# Antibody contacts with a DUF6794 protein

The target is a DUF6794 domain-containing protein from Methylococcus.

Target sequence: MNMAKTPLTPCPRTVAEAVEMLVEEFDDRQKAEVALTFKTALYLLHFSLGSHIRKTCGLWAPDSPLRRDCSRALGRDDLPPDEASDVIVEALWERLQPYRDFNTRR

Starting antibody Fv, numbered sequentially along each chain: VH: QVQLVQSGAEVKKPGASVKVSCKASGYTSTKVVVHWVRQAPGQGLEWMGWIAPNLGTTNYAQKVQGRVTMTADTSTSTAYMDLRSLRSDDTAVYYCAREDAETGEEVWGQGTTVTVSS VL: DIVMTQTPLSLSVTPGQPASISCKSSQSSDDPKVFSSIYWYLQKPGQPPQLLIYEDSNRYSGVPDRFSGSGSGTDFTLKISRVEAEDVGIYYCMQLVGGLNTFGQGTKVEIK

Predicted complex (target, then binder):
Amino acid sequence: MNMAKTPLTPCPRTVAEAVEMLVEEFDDRQKAEVALTFKTALYLLHFSLGSHIRKTCGLWAPDSPLRRDCSRALGRDDLPPDEASDVIVEALWERLQPYRDFNTRR
Amino acid sequence: QVQLVQSGAEVKKPGASVKVSCKASGYTSTKVVVHWVRQAPGQGLEWMGWIAPNLGTTNYAQKVQGRVTMTADTSTSTAYMDLRSLRSDDTAVYYCAREDAETGEEVWGQGTTVTVSS
Amino acid sequence: DIVMTQTPLSLSVTPGQPASISCKSSQSSDDPKVFSSIYWYLQKPGQPPQLLIYEDSNRYSGVPDRFSGSGSGTDFTLKISRVEAEDVGIYYCMQLVGGLNTFGQGTKVEIK
């Protein structure tokens, strides 16, 4: 059964807010998929999870507060949305490390 | 600027295999995926799968699962698509397309015509 | 398996007039996809495809602002506000969902 996804509204303003909103929206399977990705392979998520984040967290908006917060996290002035979403992907991955055991808890 | 140059046209008989190459030139990132997409004559585009060259990770479309192998040689910046047990309906132009996670760039090769006929 | 259905399959447009292409996804209600994005491509005669719109509505670098993408859920639209001669070719939507890419069957755009 497919439930309609709740949009992330209002858009998160910080990396921490974005991570927690994604954690609240993801089911256990989604969380395990992120958590089980090797750190060196996280860039593959750019093409899936990253796209979702860019769309739903307001990273394309002019003057996005979230994009500015991602930039501050890297010591940069203005990241493009592609790089900003990578900051959030890595933060989400770190947050989800406890879920690496999803397959054993099913 | 990155360019993708593919190997030349191939004519094959049913039951044979073909290996198409896709070489990237210019400065290239390592955080990339290379897609393979084919187009039969007069038909639409069909995605076949992708490879992450630095990781060796692949993901194949169901329709070609079991007949395709995608590989890469990072020392030559070349991706390969090997399609086995060829049938006449594998006649198509085969494209590679490269996505770069760091820059957001997407570049397509020129296409490789593969003709499968008795 | 996901099917992407484009309408119309062919479109003949007077230069300077708008064009609109629809794309619908056949997503299963029992198999929800987590990360879904729509892309639009143009394949000009004799050329490989070129990206126009990514992630539903974002124009790719160098794409004129007469191209716009919109939609949500299962229904998506590409609009060309004023068709020019260089816009002829075959337009494809593509859905990225669950790590899989699925193209629509294409819409041929011609100039009257």

All structures and binding effects here are computed estimates that await experimental confirmation.

## The first loop of each chain

The first trial changes heavy valine 32 to isoleucine, which presumably makes the binder far inferior at binding the target to the reference, meaning the best design so far, here the starting antibody. The valine, in CDR-H1, only grazes target Tyr43, and with isoleucine the complex cannot be modelled reliably. So faint a contact does not explain so large a loss, and valine stays.

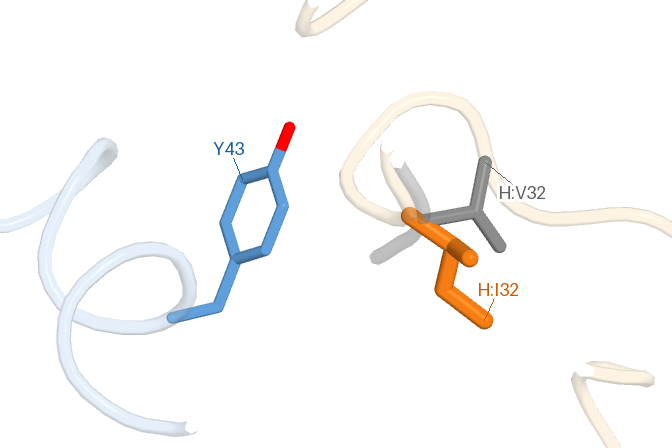
Heavy valine 32 to isoleucine, overlaid on the reference pose near target Tyr43, with the old side chain gray, the new one orange and the target blue. Each close-up shows one of several predicted models, with close polar atoms joined by dashes; the text goes by what most predictions agree on, which may be fewer bonds.

According to the prediction, changing light aspartate 30 to tryptophan makes the binder much worse at holding the target. This CDR-L1 aspartate has no lasting target contact, yet the variant has no dependable binding arrangement. A bulky aromatic ring may disturb the loop, although the contacts cannot establish this. The mutation is dropped.

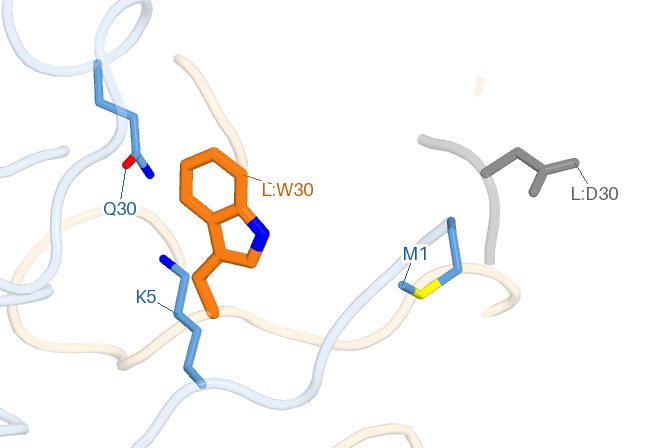
Light aspartate 30 to tryptophan, overlaid on the reference pose with target Met1, Lys5 and Gln30.

The binder bearing light phenylalanine 35 to arginine is predicted to underperform the reference by a wide margin. The phenylalanine, also in CDR-L1, rests against target Phe26, Leu49 and His52, a largely nonpolar group well suited to an aromatic ring. With arginine, the binder's placement is uncertain. A flexible, charged side chain probably fits this patch poorly and is costly to withdraw from water, and phenylalanine is retained.

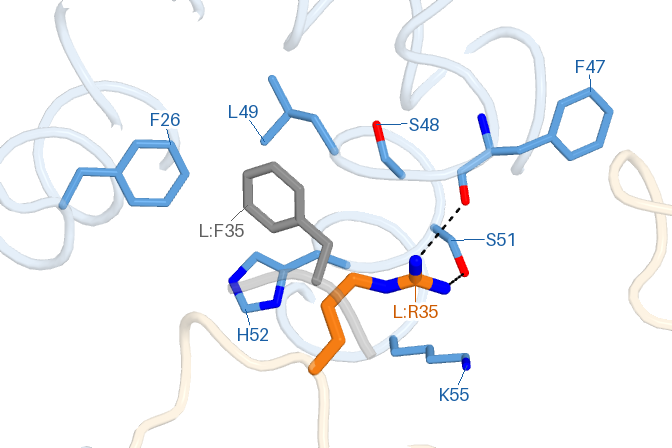
Light phenylalanine 35 to arginine, among target residues including Phe26, Leu49 and His52.

## CDR-H2 and target Tyr43 and Leu44

Changing heavy leucine 55 to arginine seems to hurt predicted binding badly. The leucine lies against Ala41, Tyr43 and Leu44 on a helical stretch of the target, while the arginine variant yields no trustworthy complex. The likely cause is again a charge placed where a hydrophobic side chain covers a hydrophobic surface. Leucine stays.

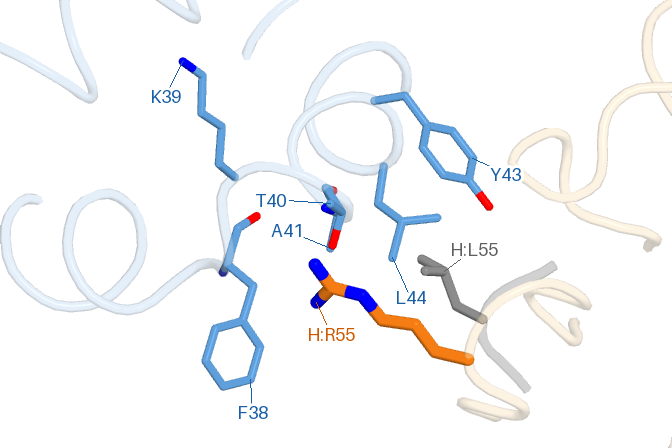
Heavy leucine 55 to arginine, overlaid on the reference pose with target residues including Ala41, Tyr43 and Leu44.

When heavy alanine 52 is changed to tyrosine, computed affinity decreases sharply. The alanine just brushes target Tyr43 and Leu44, and the variant cannot be placed with confidence. A light contact need not mean that there is room to grow: the space may admit a methyl group but not a ring. The reference is unchanged.

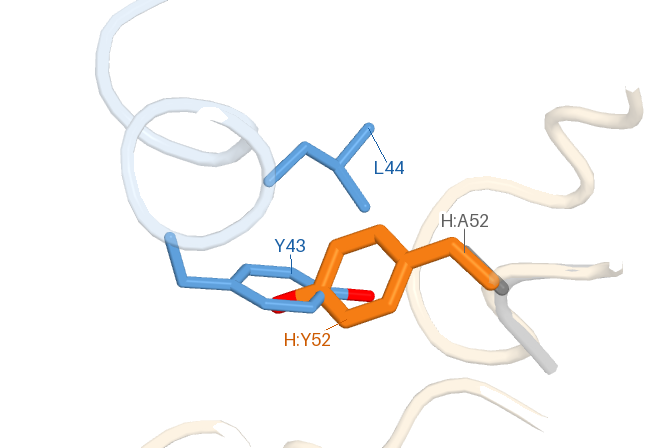
Heavy alanine 52 to tyrosine, overlaid on the reference pose beside target Tyr43 and Leu44.

## The light chain's polar contacts and the CDR1 loops

In terms of binding the target, light glutamate 55 to aspartate is expected to make the binder far inferior to the reference. This CDR-L2 glutamate forms a salt bridge with target Arg54, hydrogen bonds to target Ser51 and Trp60, and lies along target Ser51, Arg54 and Lys55. The variant gives no reliable structure of the complex. Aspartate keeps the charge but is one methylene shorter, which suggests that reach matters here. Glutamate is kept.

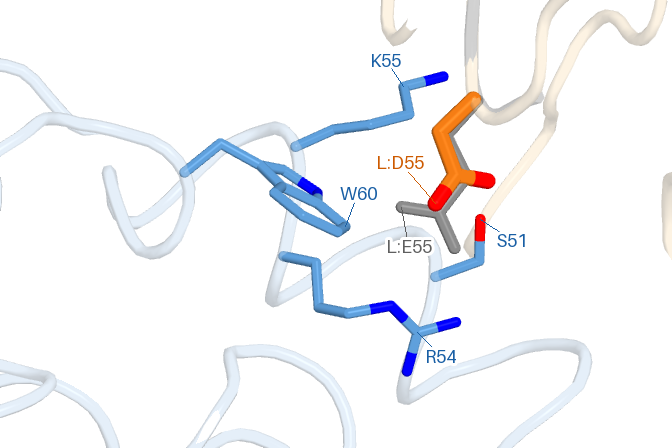
Light glutamate 55 to aspartate, overlaid on the reference pose with target Ser51, Arg54, Lys55 and Trp60.

The prediction for light proline 32 to asparagine is a binder much worse at holding the target. The proline makes no consistent target contact, so lost contacts do not explain why the variant's position becomes uncertain. Proline restricts the backbone and may help shape CDR-L1, the loop that presents light Phe35. It remains in place.

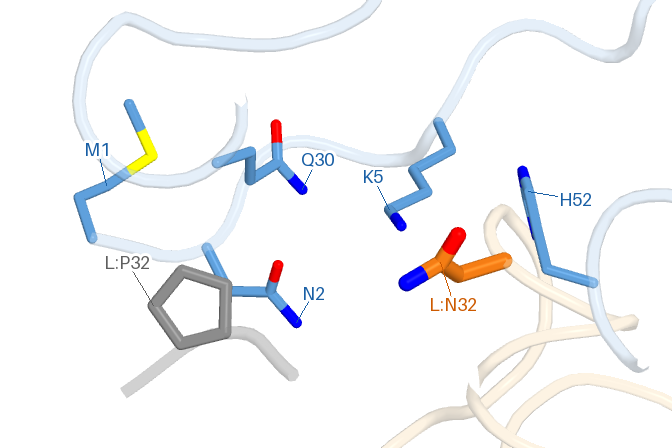
Light proline 32 to asparagine, overlaid on the reference pose with target residues including Lys5, Gln30 and His52.

The binder bearing light serine 37 to threonine is predicted to perform like the reference. The CDR-L1 serine hydrogen bonds to target Ser51, whereas threonine only skims target Ser51 and Lys55. That particular bond therefore appears dispensable, but threonine offers no advantage and is not carried forward.

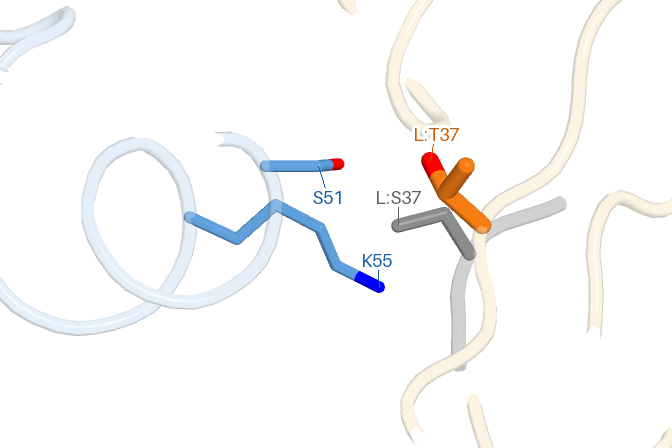
Light serine 37 to threonine, beside target Ser51 and Lys55.

Changing heavy valine 32 to tyrosine seems to do nothing to predicted binding. Both side chains make only marginal contact with target Tyr43, and valine is kept. Since the large tyrosine is tolerated where isoleucine is not, size alone cannot account for the behavior of this position.

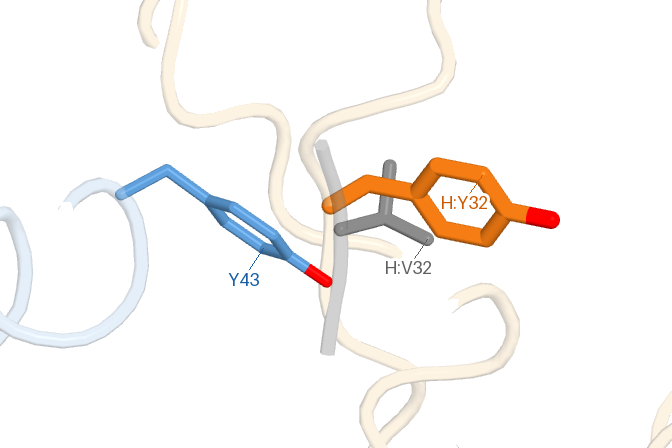
Heavy valine 32 to tyrosine, near target Tyr43.

After light aspartate 56 is changed to tyrosine, modelled affinity decreases greatly. This CDR-L2 aspartate sits against target Lys55 and forms a salt bridge with it, while the variant has no well-defined bound position. Neutral tyrosine cannot supply the countercharge, and its bulk may add to the cost. Aspartate stays.

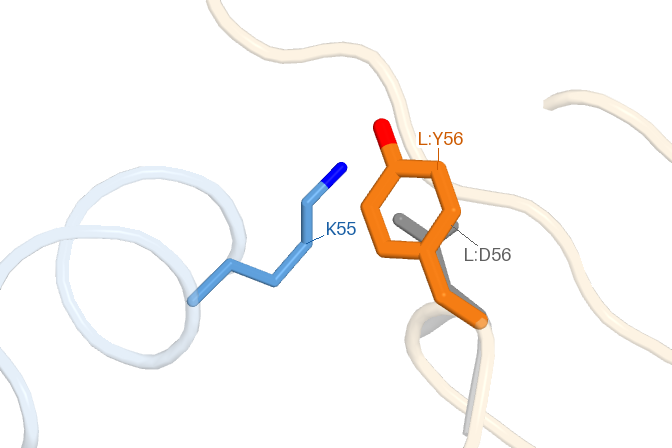
Light aspartate 56 to tyrosine, overlaid on the reference pose beside target Lys55.

## The heavy chain around target Phe47 and Tyr43

Heavy glutamate 99 to glutamine presumably makes the binder superior to the reference in binding the target. Either residue at this CDR-H3 position presses against target Phe47. Glutamine has nearly the same shape without the charge, so it is probably easier to bury beside a nonpolar ring.

Elsewhere, light Ser37 gains a hydrogen bond to target Lys55, heavy Trp50 loses its packing against target Leu44, and light Glu55 loses its hydrogen bond to target Trp60. This variant becomes the reference.

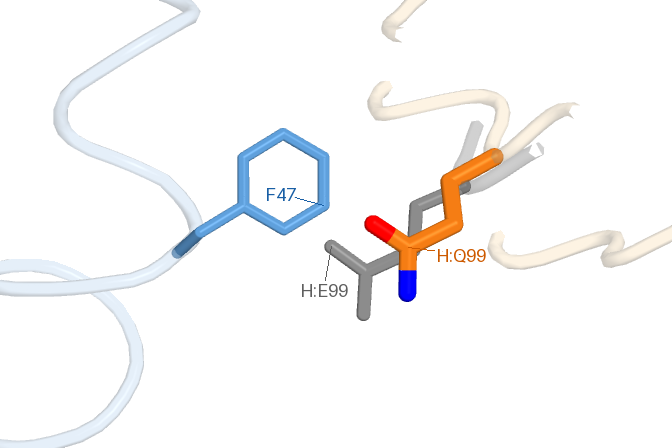
Heavy glutamate 99 to glutamine, beside target Phe47.

According to the prediction, heavy valine 33 to leucine makes the binder better at holding the target. This CDR-H1 position contacts target Phe47 before and after the mutation, and the longer leucine may fill the space beside the ring more snugly. Heavy Trp50 also regains its contact with target Leu44. Heavy Leu33 joins heavy Gln99 in the reference.

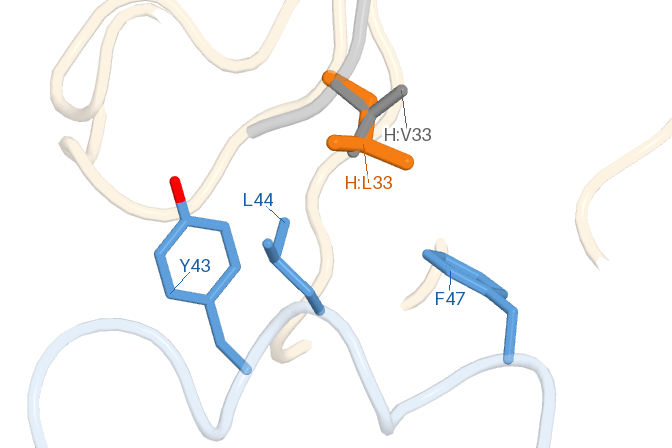
Heavy valine 33 to leucine, with target Tyr43, Leu44 and Phe47.

The binder bearing heavy asparagine 54 to aspartate is computed to outperform the reference. Both residues, in CDR-H2, lean on target Tyr43 and hydrogen bond to it, but a carboxylate may accept that bond more strongly than an amide. The benefit could also be partly indirect: light Glu55 recovers a hydrogen bond to target Ser51, seen in the starting design too, and no longer lies close to the like-charged target Asp82. The mutation is carried forward.

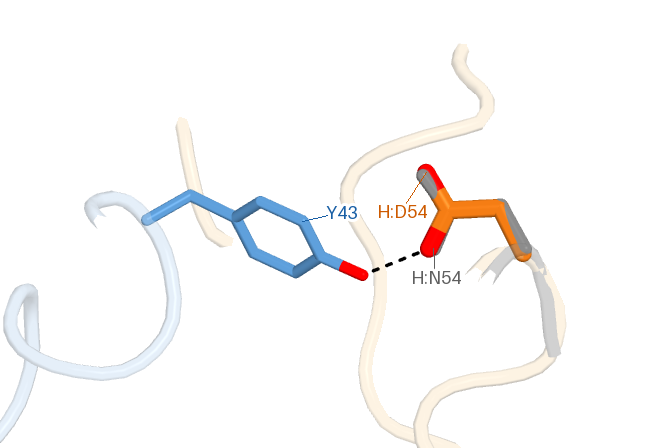
Heavy asparagine 54 to aspartate, beside target Tyr43.

Changing heavy glutamine 99 to proline appears to hurt severely in the prediction. Glutamine lies against target Phe47, whereas no credible complex emerges with proline. Being uncharged is evidently not enough here. Proline lacks the reach of glutamate and glutamine and may distort the CDR-H3 backbone, and the reference keeps glutamine.

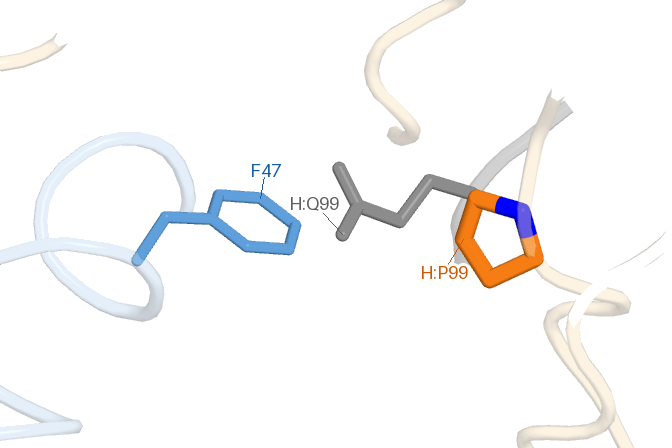
Heavy glutamine 99 to proline, beside target Phe47.

## Contacts at target Leu44 and Asp27

When heavy tryptophan 50 is changed to tyrosine, predicted affinity is about maintained. The CDR-H2 tryptophan touches target Leu44, while the smaller tyrosine makes no persistent target contact. The loss may matter little because heavy Leu55 and Thr57 also cover that leucine. Tryptophan is retained.

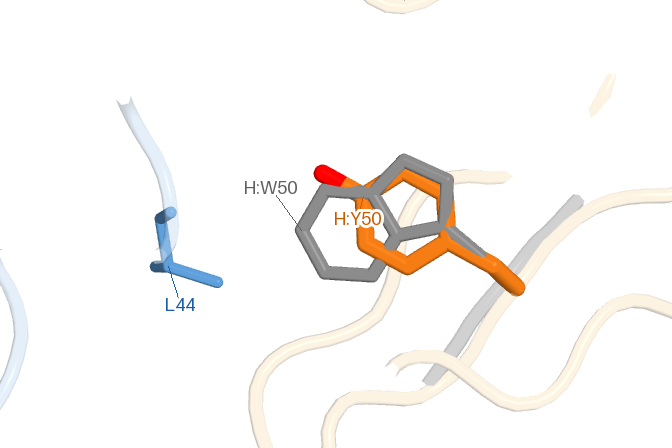
Heavy tryptophan 50 to tyrosine, near target Leu44.

In terms of binding the target, light lysine 33 to serine presumably leaves the binder on par with the reference. The CDR-L1 lysine forms a salt bridge with Asp27 in a target loop, and serine gives this up for glancing contacts with target Arg29 and Gln30. The bridge seems to contribute little, perhaps because water competes for both charges. Lysine stays.

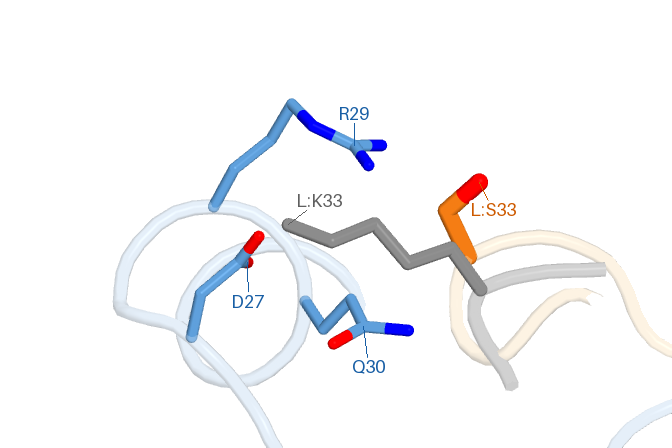
Light lysine 33 to serine, with target Asp27, Arg29 and Gln30.

## The interface as a whole

The best design overall combines heavy glutamate 99 to glutamine, heavy valine 33 to leucine and heavy asparagine 54 to aspartate. It is predicted to bind far better than the starting antibody, and its interface is modelled with confidence.

Final sequence: VH: QVQLVQSGAEVKKPGASVKVSCKASGYTSTKVLVHWVRQAPGQGLEWMGWIAPDLGTTNYAQKVQGRVTMTADTSTSTAYMDLRSLRSDDTAVYYCARQDAETGEEVWGQGTTVTVSS VL: DIVMTQTPLSLSVTPGQPASISCKSSQSSDDPKVFSSIYWYLQKPGQPPQLLIYEDSNRYSGVPDRFSGSGSGTDFTLKISRVEAEDVGIYYCMQLVGGLNTFGQGTKVEIK

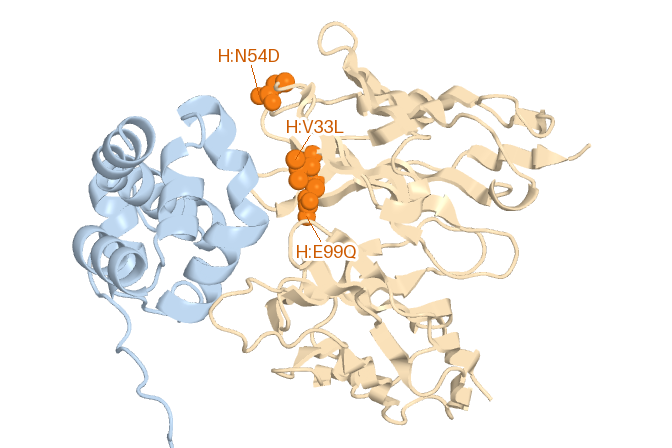
The whole final complex, with the target pale blue, the binder pale orange and the changed side chains, heavy Leu33, Asp54 and Gln99, as orange spheres.

The predictions favor a binder that covers the target's helical patch of Tyr43, Leu44 and Phe47 with closely fitting side chains. Against target Phe47, they prefer leucine at heavy 33 and neutral glutamine at heavy 99. Around target Tyr43 and Leu44, they favor a hydrophobic leucine at heavy 55, a small residue at heavy 52 and a hydrogen-bonding aspartate at heavy 54.

On the light chain, they favor phenylalanine at 35 for target Phe26, Leu49 and His52, together with two acidic side chains: the full reach of light Glu55 for target Arg54, and light Asp56 for target Lys55. Heavy 50, light 33 and light 37 each tolerate the one substitute tried, despite losing a contact.

The predictions argue against arginine on the nonpolar patches, bulk at heavy 52, proline at heavy 99, and shortening light Glu55 or replacing light Asp56 with an aromatic ring. They also call for care at heavy 32, light 30 and light 32, where a mutation can be very costly even though the original residue has little or no contact with the target.